The target, an Imm33-like domain-containing protein from Chromobacterium: MQNSQEQIEICQKYSSEIIAPDDGEMIAIALETIGQLPIRGIRTFKQDGDNISWFFYCGDFSEAPDFFKPMHLSHLNEYLPEVMKYLCLEPGYKFMVDPYGFEDVWKEI

The starting binder, a nanobody: QLQLVESGGGLVQAGGSMRLSCAASRNVIRLTIGWHRQAPGKQRELVAKISDDKTEYADSVKGRFTISRDNTKNTVYLQMNSLKVEDTAVYYCAARDQDTDDLYWGQGTQVTVSS

Structure prediction before any mutation:
Amino acid sequence: MQNSQEQIEICQKYSSEIIAPDDGEMIAIALETIGQLPIRGIRTFKQDGDNISWFFYCGDFSEAPDFFKPMHLSHLNEYLPEVMKYLCLEPGYKFMVDPYGFEDVWKEI
Amino acid sequence: QLQLVESGGGLVQAGGSMRLSCAASRNVIRLTIGWHRQAPGKQRELVAKISDDKTEYADSVKGRFTISRDNTKNTVYLQMNSLKVEDTAVYYCAARDQDTDDLYWGQGTQVTVSS
Repeated sequence: MQNSQEQIEICQKYSSEIIAPDDGEMIAIALETIGQLPIRGIRTFKQDGDNISWFFYCGDFSEAPDFFKPMHLSHLNEYLPEVMKYLCLEPGYKFMVDPYGFEDVWKEI
Repeated sequence: QLQLVESGGGLVQAGGSMRLSCAASRNVIRLTIGWHRQAPGKQRELVAKISDDKTEYADSVKGRFTISRDNTKNTVYLQMNSLKVEDTAVYYCAARDQDTDDLYWGQGTQVTVSS
């Protein structure tokens, strides 16, 4: 998969390595939260056998066991186009954005 | 909870300077604080951000604007020099609490740059 220029620029801006999701990688998304603000993303380190590194939700987090749903990466743009530019941020990164211009991108240790 | 109050806006001639203040209701050490602006008919955009003494600026303001903070006054500043008409906007401060990830916005202060 060829990275977009915007994905490269975001990684450079926030001092991240450029790490595209693996071929066939899924993402986790809290579908029922779409429309709430802010939009949030968390990229975790995959363990052996995992096929998900990215988790997206909007507004408040919930511990409900069905909060996140798996989704094929190819569908993500249809649901959350705003997050596509962050996809190459290396594992350990989180972000928060809203349409009123707030953006924060950081790495948790 | 956190309250943010912007002040310092007003009318200034192009080429002039102005300093905005964002007063927080508690210390600002564990906050990521940014200045954002919304010009008429445009979307709100990041202007400058400060987190853990790292600063970041929009390309349109680099070299002209400086973000800083005074932890003893619980205040973050935006020093705006060499102002241009296109800097005219409502300026908002926003903060992420680094411990809770809660997001807070101020009410905004108008900056008008006349030619």

The site centres on target residues 94 to 106, where the strand residues Met96, Phe102 and Trp106 offer hydrophobic surface among the charges of Lys94, Asp98, Glu103 and Asp104, with Tyr100 in the connecting loop. Around them lie the target's Pro38, Arg40, Asp60 and Glu108, and a helix carrying Lys13 and Tyr14. Numbering runs sequentially along each chain, without an antibody scheme. The structures and binding effects are plausible, but all are computed and none is measured. Each mutant is made from, and compared with, the best binder so far, called the parent.

The mutation p.Leu103Lys, in CDR3, is predicted to weaken binding. It puts a positive charge in place of a hydrophobic side chain, but neither the starting nanobody nor the mutant docks convincingly, so no contact can be blamed.

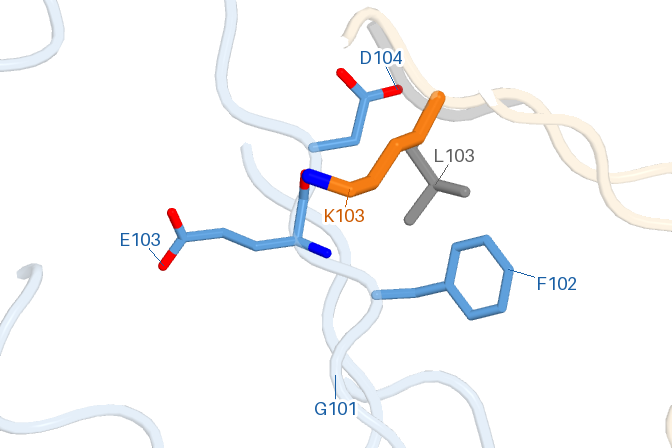
The p.Leu103Lys site, with the old binder laid onto the new pose, shows the old side chain in gray, the new one in orange, and target Gly101, Phe102, Glu103 and Asp104 in blue. These views use one predicted model apiece and draw its polar contacts as dashes; only those that persist from model to model count as bonds in the text.

In CDR1, p.Thr32Ser is expected to hurt. Serine keeps the hydroxyl and gives up a methyl group, though with both poses uncertain the reason for the loss is unclear.

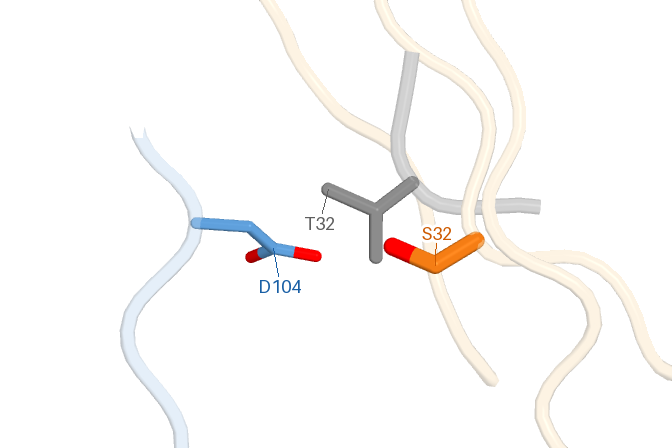
The p.Thr32Ser site is shown with target Asp104.

With p.Glu56Trp, in CDR2, predicted binding is essentially unchanged. Trading an acid for a large aromatic ring leaves the nanobody without a settled position, and the mutation is not kept.

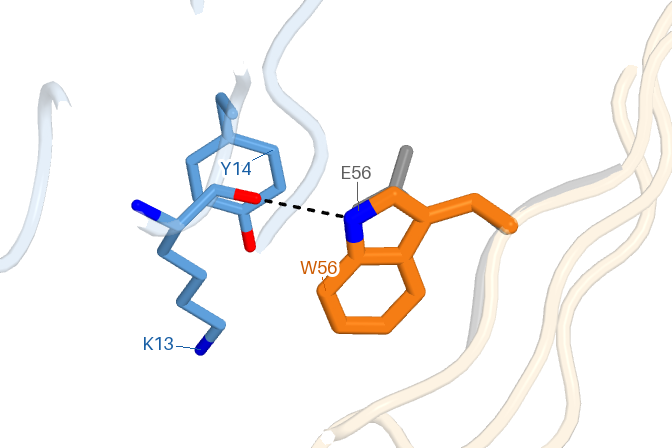
The p.Glu56Trp site appears with target Lys13 and Tyr14, the old binder laid onto the new pose.

The CDR3 pair p.Arg96Phe/p.Asp101Lys is predicted to be damaging. One mutation removes a positive charge and the other reverses a negative one. Their effects cannot be separated, and there is no reliable interface to interpret.

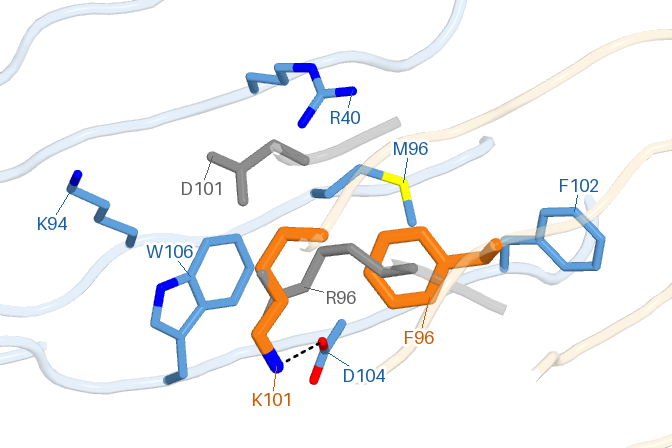
The p.Arg96Phe/p.Asp101Lys pair is shown with target Arg40, Lys94, Met96, Phe102, Asp104 and Trp106.

The single mutation p.Asp101Thr is expected to reduce affinity. Here the acid becomes a small neutral side chain. Docking stays uncertain, and the starting sequence remains the parent.

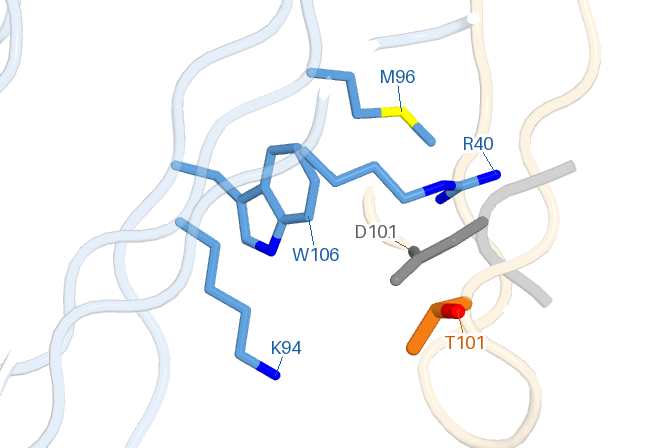
The p.Asp101Thr site is shown with target Arg40, Lys94, Met96 and Trp106.

Also in CDR3, p.Gln98His is predicted to strengthen binding greatly, and this mutant becomes the parent. The nanobody now takes up a well-defined position, yet His98 makes no consistent contact with the target. Its contacts therefore do not explain the gain. Perhaps histidine favors a loop conformation that presents the neighboring side chains to the site.

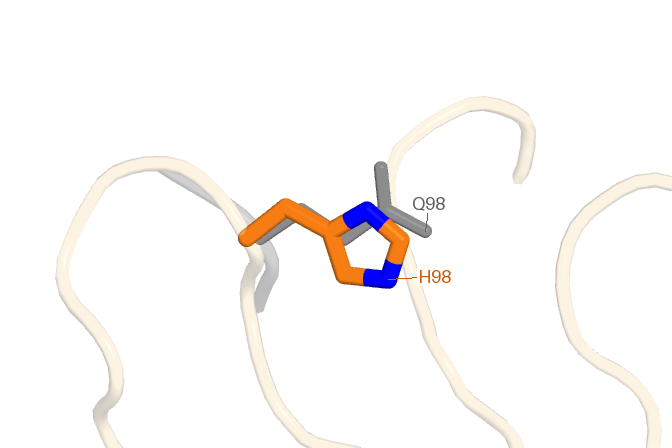
The p.Gln98His site is shown with no target residue near enough to draw.

On this parent, p.Ala95Met is predicted to destabilize the complex. This CDR3 alanine only grazes target Phe102, and methionine does no more. The longer side chain gains no packing against the target and may be awkward to accommodate at the base of the loop.

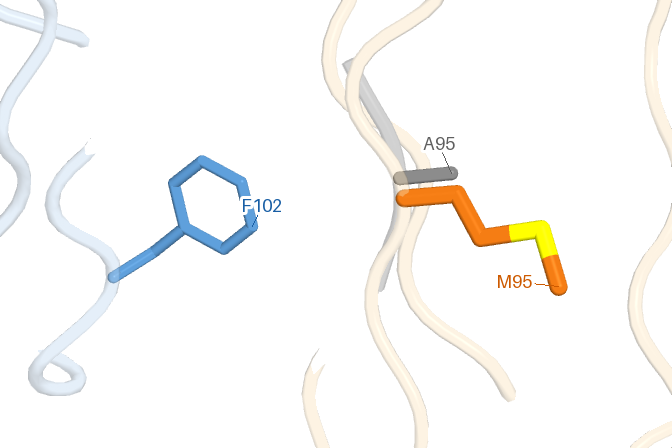
The p.Ala95Met site is shown with target Phe102.

Next door, p.Ala94Ser is expected to hurt. The binder's Ala94 rests against target Phe102, whereas serine scarcely meets the ring, plausibly because a hydroxyl suits that nonpolar surface less well.

The rest of the interface shifts too. Binder Thr32 loses its hydrogen bond and packing with target Asp104, and framework His36 comes off target Gly101. In exchange, binder Arg44 gains a salt bridge to target Asp98 and a backbone hydrogen bond to Tyr100, while binder Lys49 pairs with Asp104. These new polar contacts apparently do not make up for the losses.

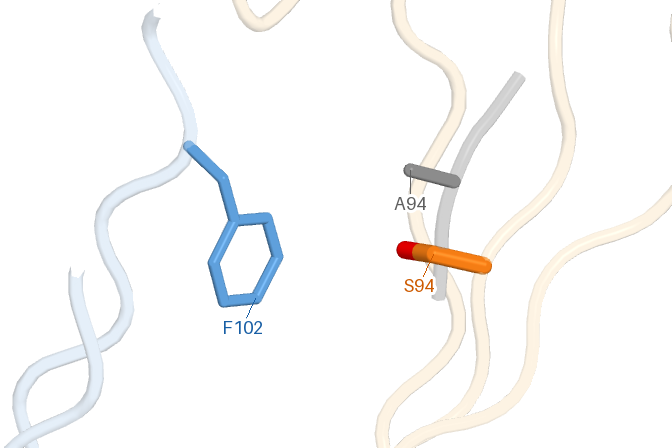
The p.Ala94Ser site is shown with target Phe102.

The mutation p.Asp101Ile is predicted to be severely damaging. In the parent, Asp101 forms a salt bridge with target Lys94, lies against Trp106, and hydrogen-bonds through its backbone to Arg40. With isoleucine the defined pose is gone. Although the aspartate sits near the like charge of target Glu108, its pairing with Lys94 seems to matter more, a reading consistent with the earlier threonine and lysine mutants.

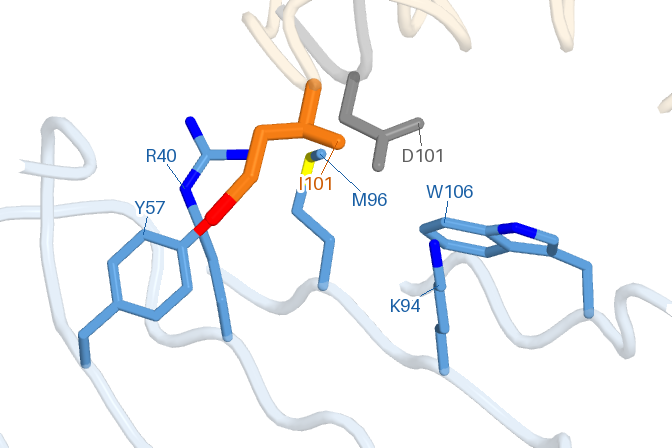
The p.Asp101Ile site is shown with target Arg40, Tyr57, Lys94, Met96 and Trp106.

In CDR2, p.Lys49Leu/p.Glu56Val is expected to reduce affinity sharply. The parent's Lys49 donates a hydrogen bond to the backbone of target Glu103, and its Glu56 forms a salt bridge with target Lys13. Aliphatic side chains can do neither, and the mutant cannot be placed reliably. Either mutation, or both, could be responsible.

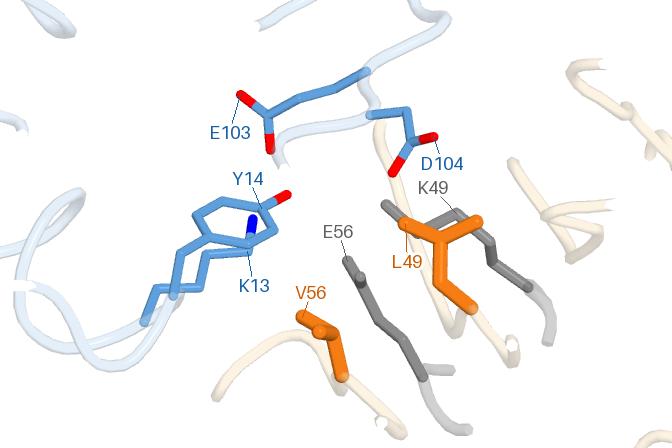
The p.Lys49Leu/p.Glu56Val pair is shown with target Lys13, Tyr14, Glu103 and Asp104.

Made alone, p.Glu56Phe is predicted to weaken binding greatly. Phenylalanine cannot keep the salt bridge to target Lys13, and the pose again becomes uncertain. Tryptophan made little difference here earlier, but that parent had no settled interface to lose. The acid probably matters once the nanobody is seated.

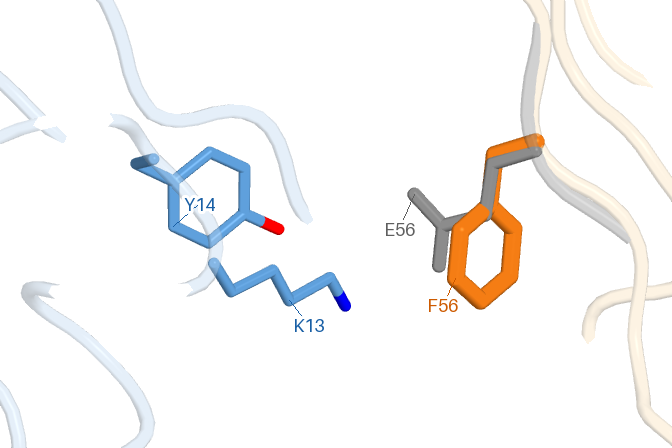
The p.Glu56Phe mutant is laid onto the earlier design's pose, beside target Lys13 and Tyr14.

The combination p.Lys49Ile/p.Ala94Ile is predicted to destabilize the complex severely. It removes the amine that bonds to the backbone of target Glu103 and puts a bulky branched group where alanine meets target Phe102. No convincing pose remains. A lost hydrogen bond and crowding are both reasonable explanations, and this mutant cannot distinguish them.

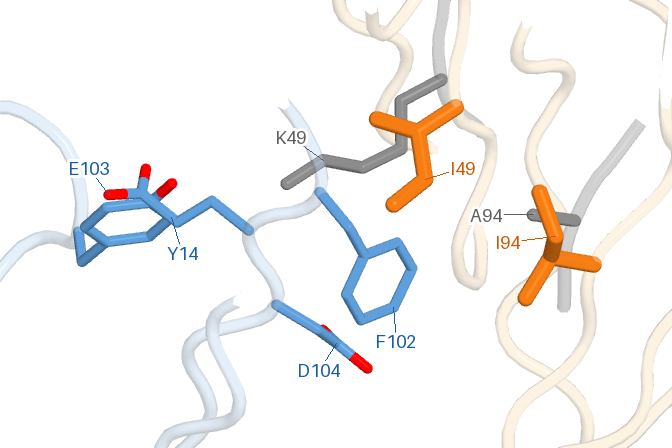
The p.Lys49Ile/p.Ala94Ile pair is shown with target Tyr14, Phe102, Glu103 and Asp104.

In CDR3, p.Ala95Leu is expected to hurt badly. Alanine's glancing contact with target Phe102 seems too slight to explain why the mutant no longer docks clearly. Taken with methionine, the result suggests that this position has little room, and that branched leucine fits even less easily than a flexible chain.

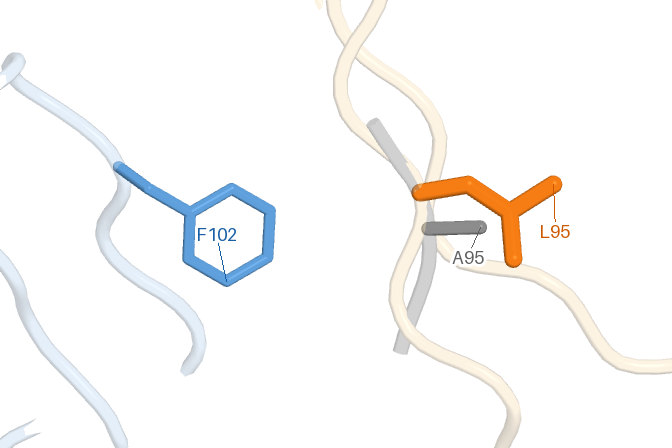
The p.Ala95Leu site is shown with target Phe102.

The mutation p.Ala94Val is predicted to weaken binding. Though larger and more hydrophobic than alanine, valine only brushes target Phe102. As with serine, binder Thr32 lets go of target Asp104 and binder His36 leaves Gly101. The binder's Gln43 and Arg44 gain hydrogen bonds to the target backbone at Pro99 and Tyr100, respectively, and its Lys49 gains a salt bridge to Asp104. Since a polar and a nonpolar replacement cause similar shifts, alanine's small methyl group is probably what lets the surfaces fit.

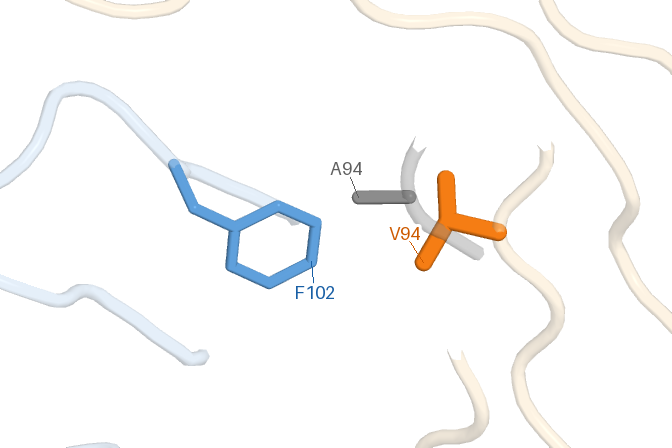
The p.Ala94Val site is shown with target Phe102.

Further along CDR3, p.Asp102Gln is expected to enhance affinity, and it is carried forward with His98. The binder's aspartate lies close to another acid, target Asp60, whereas neutral glutamine makes only light contact with Asp60 and Arg40. With no new bond evident, relief of charge repulsion is the likely benefit. Adjacent acids on one loop can thus play opposite roles, depending on what each faces.

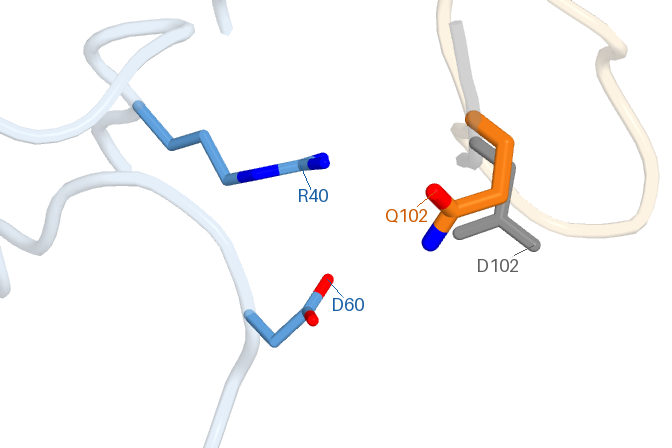
The p.Asp102Gln site is shown with target Arg40 and Asp60.

The double mutant p.Ile33Val/p.Leu103Tyr is predicted to be advantageous and becomes the parent. Position 33, in CDR1, has no persistent target contact with either side chain. At 103, leucine packs against target Pro38, Met96, Asp98 and Phe102, and tyrosine keeps these contacts while adding a hydrogen bond to Asp98. A ring tipped with a hydroxyl suits a hydrophobic patch with an acidic rim. That makes tyrosine a plausible contributor, but neither mutation is tested alone.

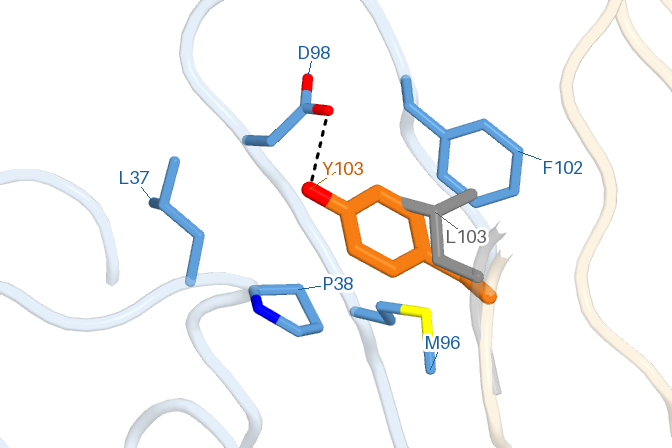
The p.Leu103Tyr site is shown with target Leu37, Pro38, Met96, Asp98 and Phe102.

Tried again on this parent, p.Thr32Ser is predicted to be highly damaging. Threonine both hydrogen-bonds to and packs against target Asp104, and serine retains only the hydrogen bond. Binder His36 also loses its bond to the backbone of target Tyr100 and its packing against Phe102. Meanwhile binder Trp105 meets Phe102, and binder Lys49 leaves the like charge of target Lys13 and pairs with Asp104. The loss despite these gains suggests that threonine's methyl group helps set how the whole nanobody sits.

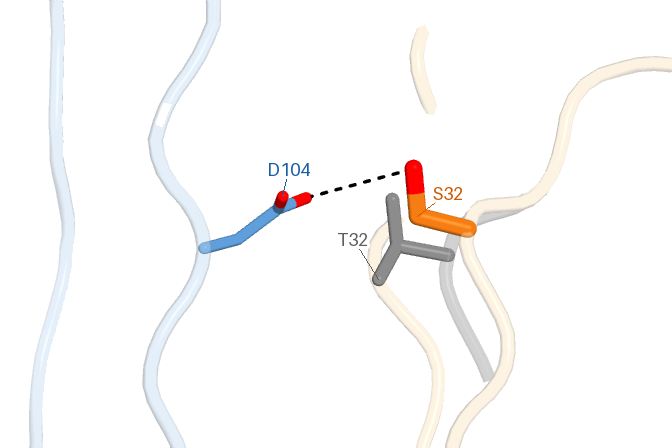
The p.Thr32Ser site is shown beside target Asp104.

The best design overall carries p.Ile33Val/p.Gln98His/p.Asp102Gln/p.Leu103Tyr. Its modelled interface is well defined, and it is predicted to bind far better than the starting nanobody.

Its sequence: QLQLVESGGGLVQAGGSMRLSCAASRNVIRLTVGWHRQAPGKQRELVAKISDDKTEYADSVKGRFTISRDNTKNTVYLQMNSLKVEDTAVYYCAARDHDTDQYYWGQGTQVTVSS

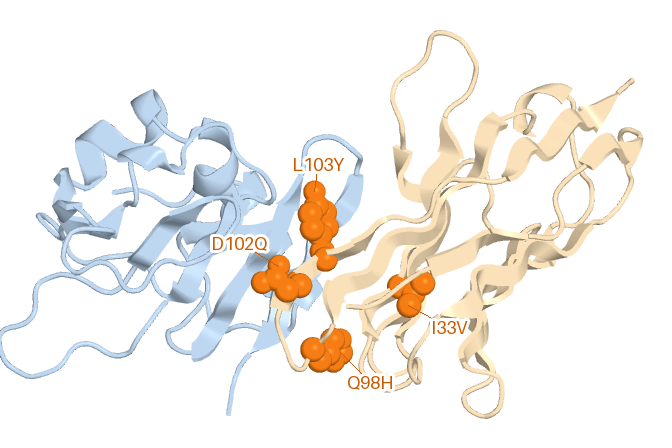
The whole final complex is shown with the target in pale blue, the binder in pale orange, and side chains that differ from the start as orange spheres.

Against this target, the predictions favor a binder that covers the hydrophobic strand surface and satisfies the charges around it. In CDR3, that means alanine at 94 against target Phe102, and a side chain such as tyrosine at 103 that packs on the patch while bonding to target Asp98. Binder Arg96, never mutated alone, lies across target Met96, Phe102 and Trp106 and forms a salt bridge with Asp104. Histidine is favored at binder position 98, apparently for an indirect reason.

Around this core, the predictions favor acids at binder positions 101 and 56, facing target Lys94 and Lys13, a neutral residue at 102 near target Asp60, and threonine at 32 against target Asp104. Binder Lys49 supplies hydrogen bonds to target Tyr14 and the Glu103 backbone, while framework His36, Arg44 and Trp105 gather around target Tyr100. The changes to avoid are enlarging the alanines at 94 and 95, trimming Thr32 to serine, placing an acid beside target Asp60, and trading the salt-bridging acids for hydrophobic side chains.